Minibinder replacements against a Streptomyces isochorismatase

A serine at the start of a short helix marked the middle of the site, with an aspartate just before it and a patch of hydrophobic side chains alongside. The target was an isochorismatase from Streptomyces, possibly a single domain of it, and the binder was a helical protein of 94 residues. Every structure and binding outcome here was computed, and none was measured.

Target sequence: MALTRRLIREDVARALGEDPDEPGDAWEFGDEENLLDLGLDSVRLMSLIARWRREHDVEVSFADLAERPSVAAWAALLVEAPS

Starting binder: FSLKEIKDALYKLIEEIIKVFKDDPAFTDSDVAEVRAALEKAARGESTAEDATAVVERIRSEREGEQLEGKIRGAMKIFVNTVALVKKAEAELN

Predicted structure:
Amino acid sequence: MALTRRLIREDVARALGEDPDEPGDAWEFGDEENLLDLGLDSVRLMSLIARWRREHDVEVSFADLAERPSVAAWAALLVEAPS
Amino acid sequence: FSLKEIKDALYKLIEEIIKVFKDDPAFTDSDVAEVRAALEKAARGESTAEDATAVVERIRSEREGEQLEGKIRGAMKIFVNTVALVKKAEAELN
Repeated sequence: MALTRRLIREDVARALGEDPDEPGDAWEFGDEENLLDLGLDSVRLMSLIARWRREHDVEVSFADLAERPSVAAWAALLVEAPS
Repeated sequence: FSLKEIKDALYKLIEEIIKVFKDDPAFTDSDVAEVRAALEKAARGESTAEDATAVVERIRSEREGEQLEGKIRGAMKIFVNTVALVKKAEAELN
């Protein structure tokens, strides 16, 4: 299954503890929001990288994700790059 | 996540940061060793993540590593967040 911006957003929300099915006090974040300012840590980021490699055959470096840490930037890097 | 898992991820992050510096010829082996020492000291709880950030940014700036600025800024923010997670996990064990 191909990685998409929607899947990236869903995976990030889940990693931050946000559940799409539980809208209560969950943080609303835009696709341009800096995910590190929202508290993303290395455990969660390593988990995302491993998931995307395993499930979507996508390889990405920690440093590239850290440089522009937003859903929009990650989609541009991972979805709009060669599939 | 267990404390062991969080610390494992923190040390893996240290290696990723070291790789960024090692891959750039502007930095000497001594620069890389100083970065590693600062990150490991904070990871052991012997200094703060802020102390480690100051050392890392000084070395990047002294060698005019401006092309690395975004990567290092992002990586150090992740480092700060992860050290905070370690502290939270340690507090929960008391």

The binder faced the target mainly with its first and fourth helices. Below, replaced residues always belong to the binder, and the residues they touch belong to the target.

Trial 1. Phe1→Glu, Ile78→Leu and Thr82→Phe were made together. Phe1, at the binder's tip, had rested on Val43 and Arg44. In helix 4, Ile78 had covered Leu36, Asp41, Ser42, Phe62 and Ala66, and Thr82 had hydrogen-bonded to the side chain and backbone of Ser42. This form was predicted to grip the target far less tightly than the start. The binder shifted: Glu1 kept only Val43, Leu78 reached Leu45 but left Leu36, Asp41 and Ala66, and Phe82 lay against Ser42 and Phe62 without hydrogen bonding. Lost polar anchoring and poorer hydrophobic coverage may both have contributed.

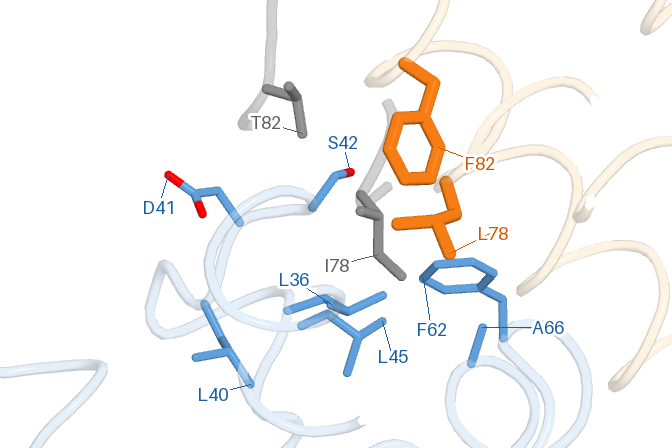
Ile78→Leu and Thr82→Phe near target Leu36, Ser42 and Phe62, with old side chains gray, new ones orange and target residues blue. In every panel, a dashed line is a polar contact in that particular model; the text goes by what most predictions agree on, which may be fewer bonds.

Trial 2. Thr82→Gln was made alone on the starting design, removing the threonine that held Ser42 by side chain and backbone. The computed verdict was reduced binding. Gln82 kept a hydrogen bond to the serine but lost the backbone bond and the close packing. In helix 1, the binder's Ala9 also let go of Ser42, and its Ile6 of Val43. In this setting the longer side chain seemed to seat the binder less well.

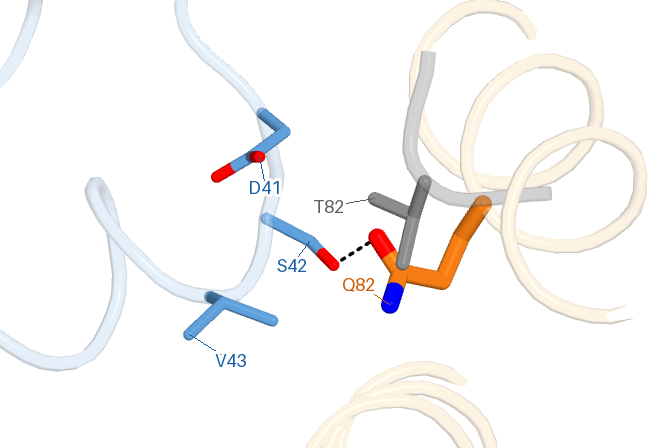
Thr82→Gln beside target Asp41, Ser42 and Val43.

Trial 3. Thr48→Ser, Glu66→Pro and Ile78→Phe were combined. The binder's Thr48 and Glu66 had made no steady contact, while Ile78 had sat in the patch between Leu36 and Phe62. Predicted binding improved, and this became the best design so far. Phe78 kept the isoleucine's partners and added Leu45 and Pro69, and the binder's Asn81 now packed on Leu36. A broad ring filling a hydrophobic hollow was the likeliest explanation, although Ser48 and Pro66, still away from the target, could have acted through the fold. All three were carried forward.

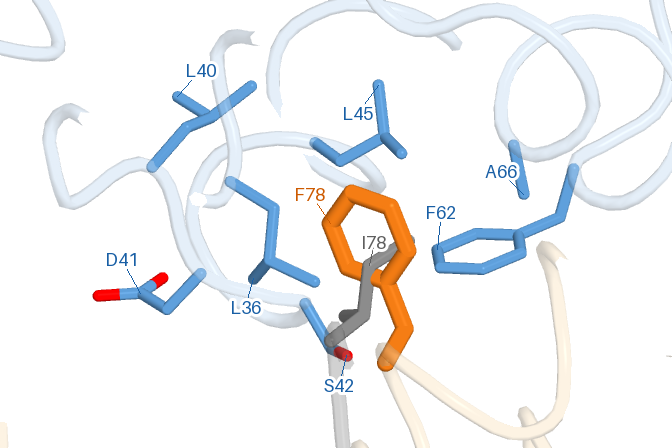
Ile78→Phe among target Leu36, Leu45, Phe62 and Ala66.

Trial 4. Thr82→Gln was tried again, now on the Phe78 design, where the threonine's only contact was a hydrogen bond to Ser42. The Gln82 form was predicted to grip the target more tightly and became the best design so far. The glutamine merely grazed Asp41, Ser42 and Val43, so its contacts did not explain the gain. The opposite result in trial 2 showed that its computed value depended on the rest of the binder.

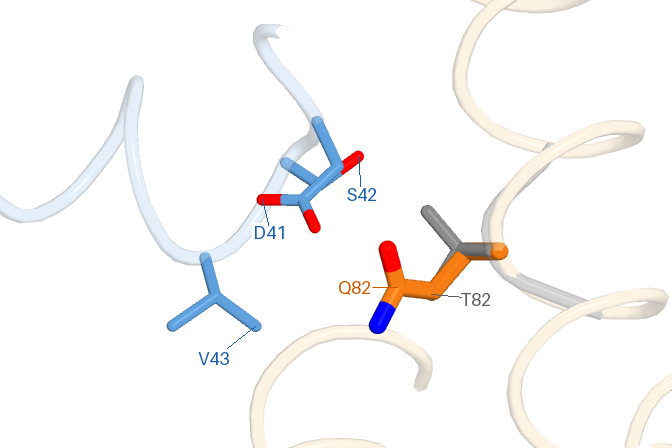
Thr82→Gln with target Asp41, Ser42 and Val43.

Trial 5. Phe1→Leu exchanged the ring lying on Val43 and Arg44 for a smaller hydrophobic group. The modelled verdict was essentially unchanged binding, and Phe1 was retained. Leu1 touched only Val43, while the binder's Gln82 gained a hydrogen bond to Ser42. An aromatic ring appeared unnecessary at this end of the chain.

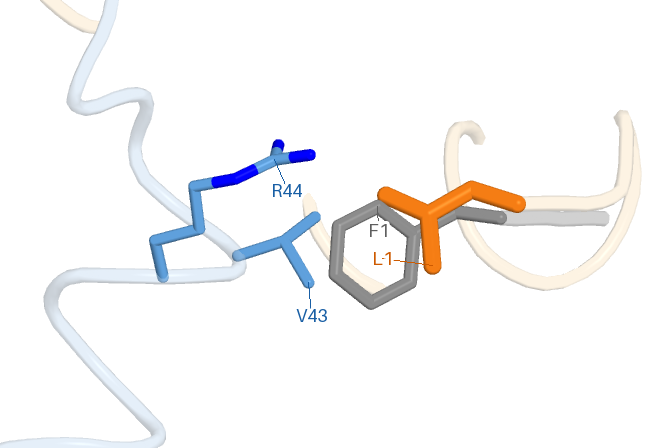
Phe1→Leu next to target Val43 and Arg44.

Trial 6. Leu13→Gln, Val20→Ala and Lys71→Asp were introduced together. Leu13 had packed on Phe62, and Val20 had brushed Ala63. Lys71 had lain against Ala63 and Glu67 and formed a salt bridge with Asp64. Predicted binding deteriorated sharply. No reliable placement of the binder emerged, so there were no new contacts to read. An aspartate facing the target's Asp64 and Glu67 would be expected to repel them, but the other replacements could have shared the blame.

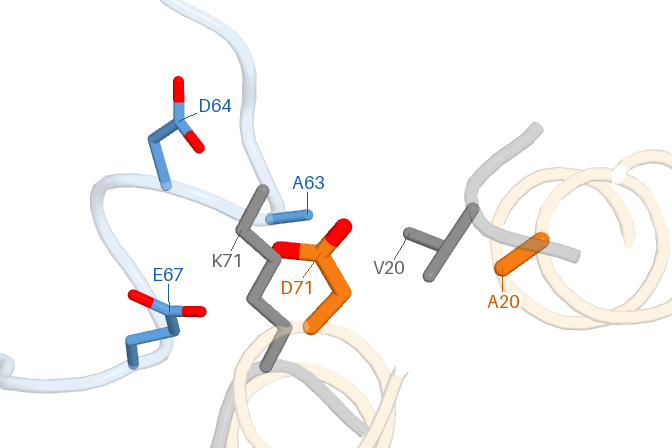
Lys71→Asp and Val20→Ala, with target Ala63, Asp64 and Glu67.

Trial 7. Phe1→Tyr was paired with Gly74→Trp. Phe1 had contacted Val43 and Arg44, and Gly74, in helix 4, had only just reached Ala66. This form was computed to grip the target much less tightly. Tyr1 added a hydrogen bond to Arg44, and Trp74 spread over Asn34, Leu36, Ala66, Glu67 and Pro69, but the binder's Lys71 lost Ala63. The new contacts brought no net benefit, perhaps because the bulky ring held the helix away from its preferred position.

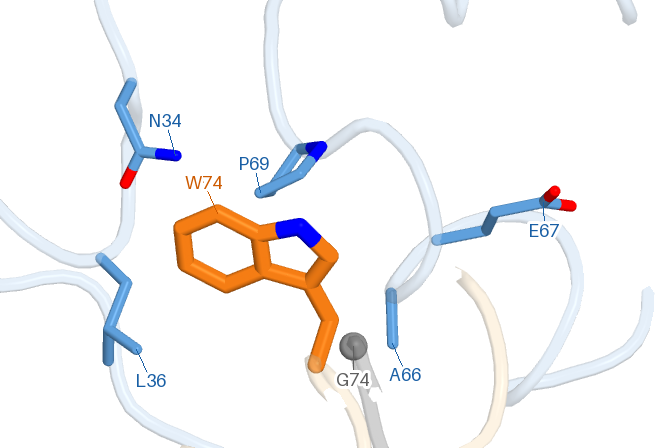
Gly74→Trp against target Asn34, Leu36, Ala66, Glu67 and Pro69.

Trial 8. Ala9→Phe and Leu13→Ile altered successive turns of helix 1, where Ala9 had touched Val43 and Leu13 had touched Phe62. The predicted verdict was greatly reduced binding. Phe9 extended to Met46 and Ile13 added Ser42, while the binder's Phe1 lost Arg44. A large ring at position 9 may have crowded a close approach to the target's helix, though its effect could not be separated from that of Ile13.

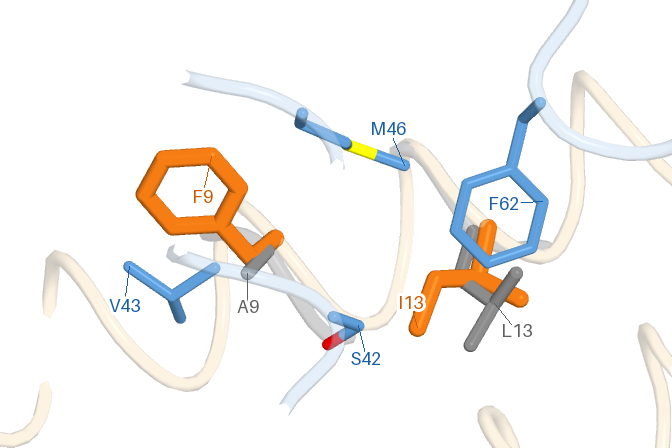
Leu13→Ile and Ala9→Phe facing target Ser42, Val43, Met46 and Phe62.

Trial 9. The replacements were Glu5→Gln, Lys71→Phe and Leu85→Ile. Glu5 had skimmed Val43, Lys71 had paired with Asp64 beside Ala63 and Glu67, and Leu85 had rested on Asp41. Modelled binding deteriorated greatly. Gln5 made no steady contact and Ile85 stayed on Asp41, while Phe71 packed on Phe62 and Ala63 with no salt bridge. As in trial 6, removing the positive charge from this acidic edge was a plausible cause.

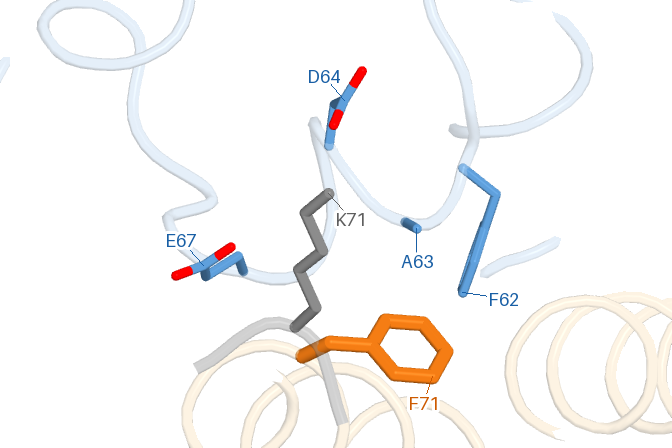
Lys71→Phe near target Phe62, Ala63, Asp64 and Glu67.

Trial 10. Lys12→Met, Val32→Ile and Phe78→Ile were made together. Lys12 had lain on Met46, Val32 had been clear of the target, and Phe78 had spanned the hollow from Leu36 to Pro69. The resulting form was expected to grip the target far less tightly. Met12 kept Met46 and Ile32 stayed out of contact, but Ile78 no longer reached Asp41, Leu45 or Pro69. A new salt bridge from the binder's Lys77 to Asp37 did not make up the loss. This supported the value of the ring without isolating it.

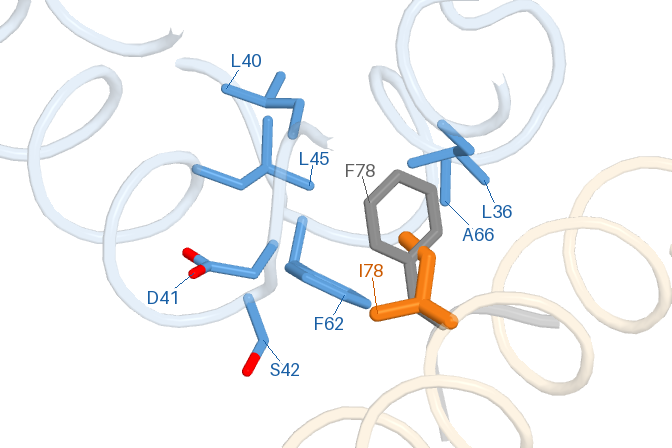
Phe78→Ile among target Leu36, Ser42, Leu45, Phe62 and Ala66.

Trial 11. Leu13→Tyr and Phe78→Met changed two residues that had both packed on Phe62, with Phe78 also covering the surrounding hollow. The computed verdict was severely reduced binding. The model could not place the binder with confidence. A flexible methionine may have filled the hollow poorly, or the tyrosine may have been too large for its space.

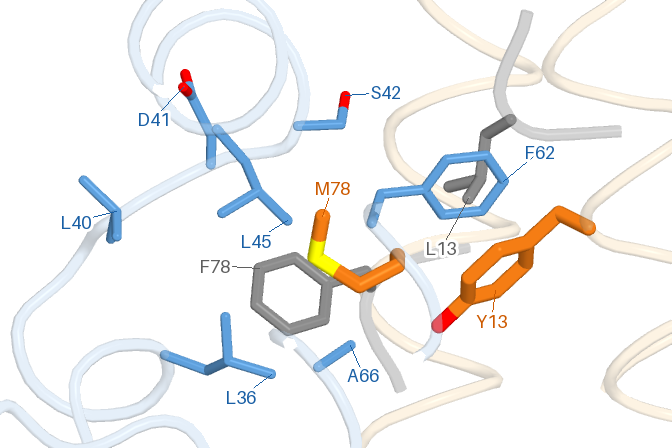
Phe78→Met and Leu13→Tyr, with target Leu36, Ser42, Leu45 and Phe62.

Trial 12. Ile6→Phe, Ala9→Leu and Leu13→Phe enlarged the face of helix 1. Ile6 had been at the fringe of Val43, Ala9 against it, and Leu13 on Phe62. Predicted binding deteriorated steeply. Phe6 and Leu9 both packed on Val43, and Phe13 reached Ser42, Met46 and Phe62, yet the binder's Phe1 again lost Arg44. The added bulk probably disturbed the fit between the helices.

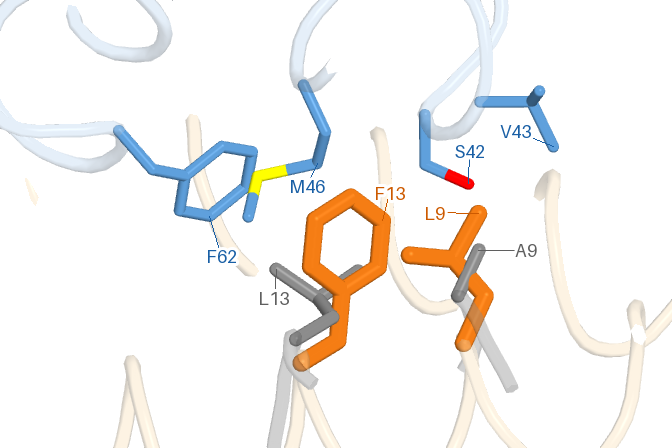
Leu13→Phe and Ala9→Leu opposite target Ser42, Val43, Met46 and Phe62.

Trial 13. Ala9→Val, Gly74→Tyr and Leu85→Lys were combined. The old residues had touched Val43, Ala66 (lightly) and Asp41, respectively. This form was predicted to grip the target much less tightly. Val9 added Ser42, Tyr74 covered Ala66, Glu67 and Pro69, and Lys85 formed a salt bridge with Asp41. Meanwhile the binder's Phe78 lost Pro69, its Lys71 lost Ala63 and its Asn81 lost Leu36. Echoing trial 7, a ring at position 74 appeared to displace neighbouring contacts.

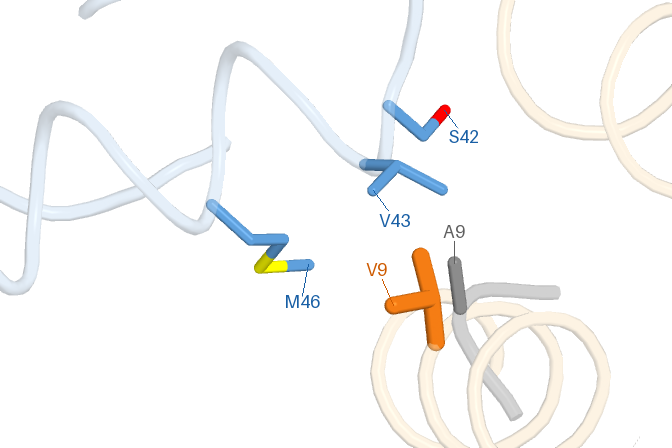
Ala9→Val beside target Ser42, Val43 and Met46.

Trial 14. Phe1→Tyr was made with Glu16→His. Phe1 had rested on Val43 and Arg44, and Glu16, in helix 1, on Phe62. The modelled verdict was reduced binding. Tyr1 kept the old packing, reached Asp41 and hydrogen-bonded to both Asp41 and Arg44, while His16 remained on Phe62. These contacts offered no clear reason for the decline.

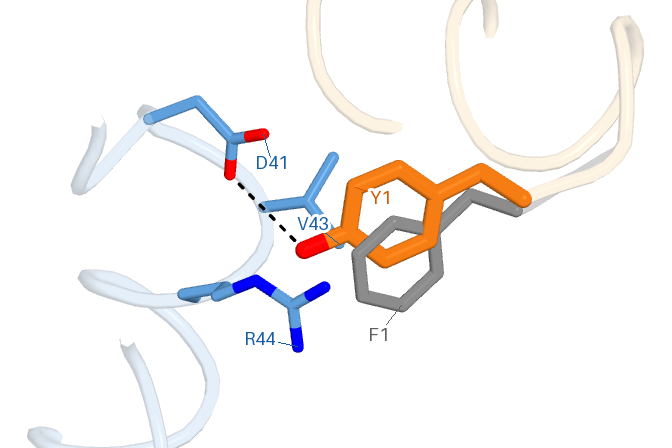
Phe1→Tyr near target Asp41, Val43 and Arg44.

Trial 15. Phe1→Pro and Leu13→Thr replaced the ring on Val43 and Arg44 and the leucine on Phe62. Computed binding improved, and both were kept in the best design so far. Pro1 touched only Arg44. Thr13 stayed on Phe62 and hydrogen-bonded to Ser42, while the binder's Ala9 and Gln82 both closed on that serine, Gln82 bonding to its backbone. A compact side chain with a hydroxyl probably suited a spot between a serine and an aromatic ring, although Pro1 may also have helped.

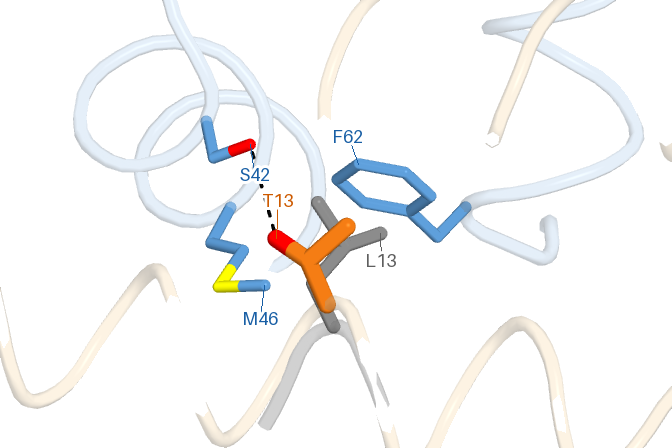
Leu13→Thr with target Ser42, Met46 and Phe62.

Trial 16. Glu5→Gly, Ala9→Gln and Leu85→Met were made together. Glu5 had lightly touched Val43, Ala9 had fitted against Ser42 and Val43, and Leu85 had packed on Asp41. This form was predicted to grip the target far less tightly. Gly5 had no steady contact, Gln9 kept only Val43, Met85 scarcely reached Asp41, and the binder's Gln82 lost its bond to the Ser42 backbone. The longer residue at position 9 may have loosened the fit around the serine, and glycine may have weakened helix 1.

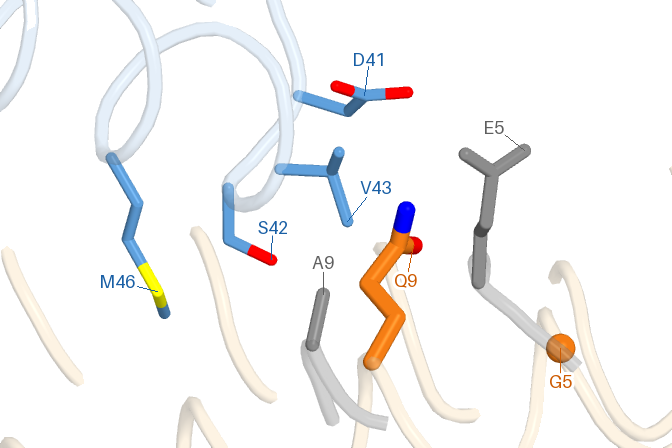
Ala9→Gln and Glu5→Gly near target Asp41, Ser42, Val43 and Met46.

The best design overall came from trial 15, carrying Phe1→Pro, Leu13→Thr, Thr48→Ser, Glu66→Pro, Ile78→Phe and Thr82→Gln. It was predicted to bind far better than the start, with a confidently modelled interface.

Final binder: PSLKEIKDALYKTIEEIIKVFKDDPAFTDSDVAEVRAALEKAARGESSAEDATAVVERIRSEREGPQLEGKIRGAMKFFVNQVALVKKAEAELN

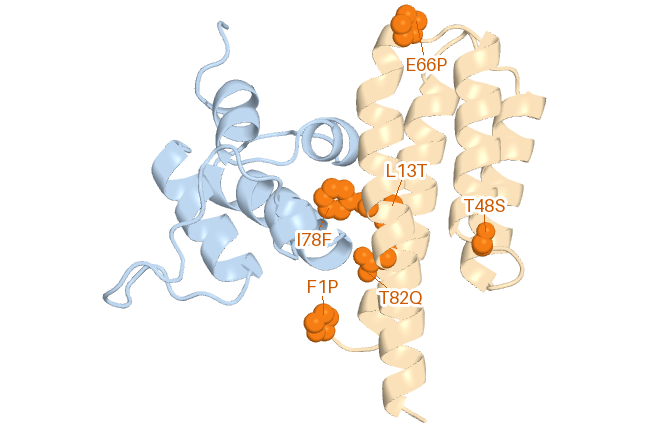
The final complex, with the target pale blue, the binder pale orange and side chains that differ from the start shown as orange spheres.

The predictions favored a binder that filled the target's hydrophobic hollow and met its Ser42 with polar groups. At binder position 78 they favored phenylalanine, reaching Leu36, Leu45, Phe62, Ala66 and Pro69. Around Ser42 they favored a small hydrogen-bonding threonine at 13 and glutamine at 82, the latter helping only once the Phe78 design was in place. The best design also kept a positive lysine at 71 opposite Asp64. Its rim was formed by Lys12 on the target's Met46, Glu16 on Phe62, Asn81 on Leu36 and Leu85 on Asp41, while position 1 did not need a ring.

The changes to avoid were anything larger than alanine at binder position 9, aromatic rings at 13 or 74, aliphatic side chains at 78 and loss of the charge at 71. These were tested in combinations, so each remains an inference. Extra contacts often accompanied weaker predicted binding, and the models favored a close fit around Ser42 over added bulk.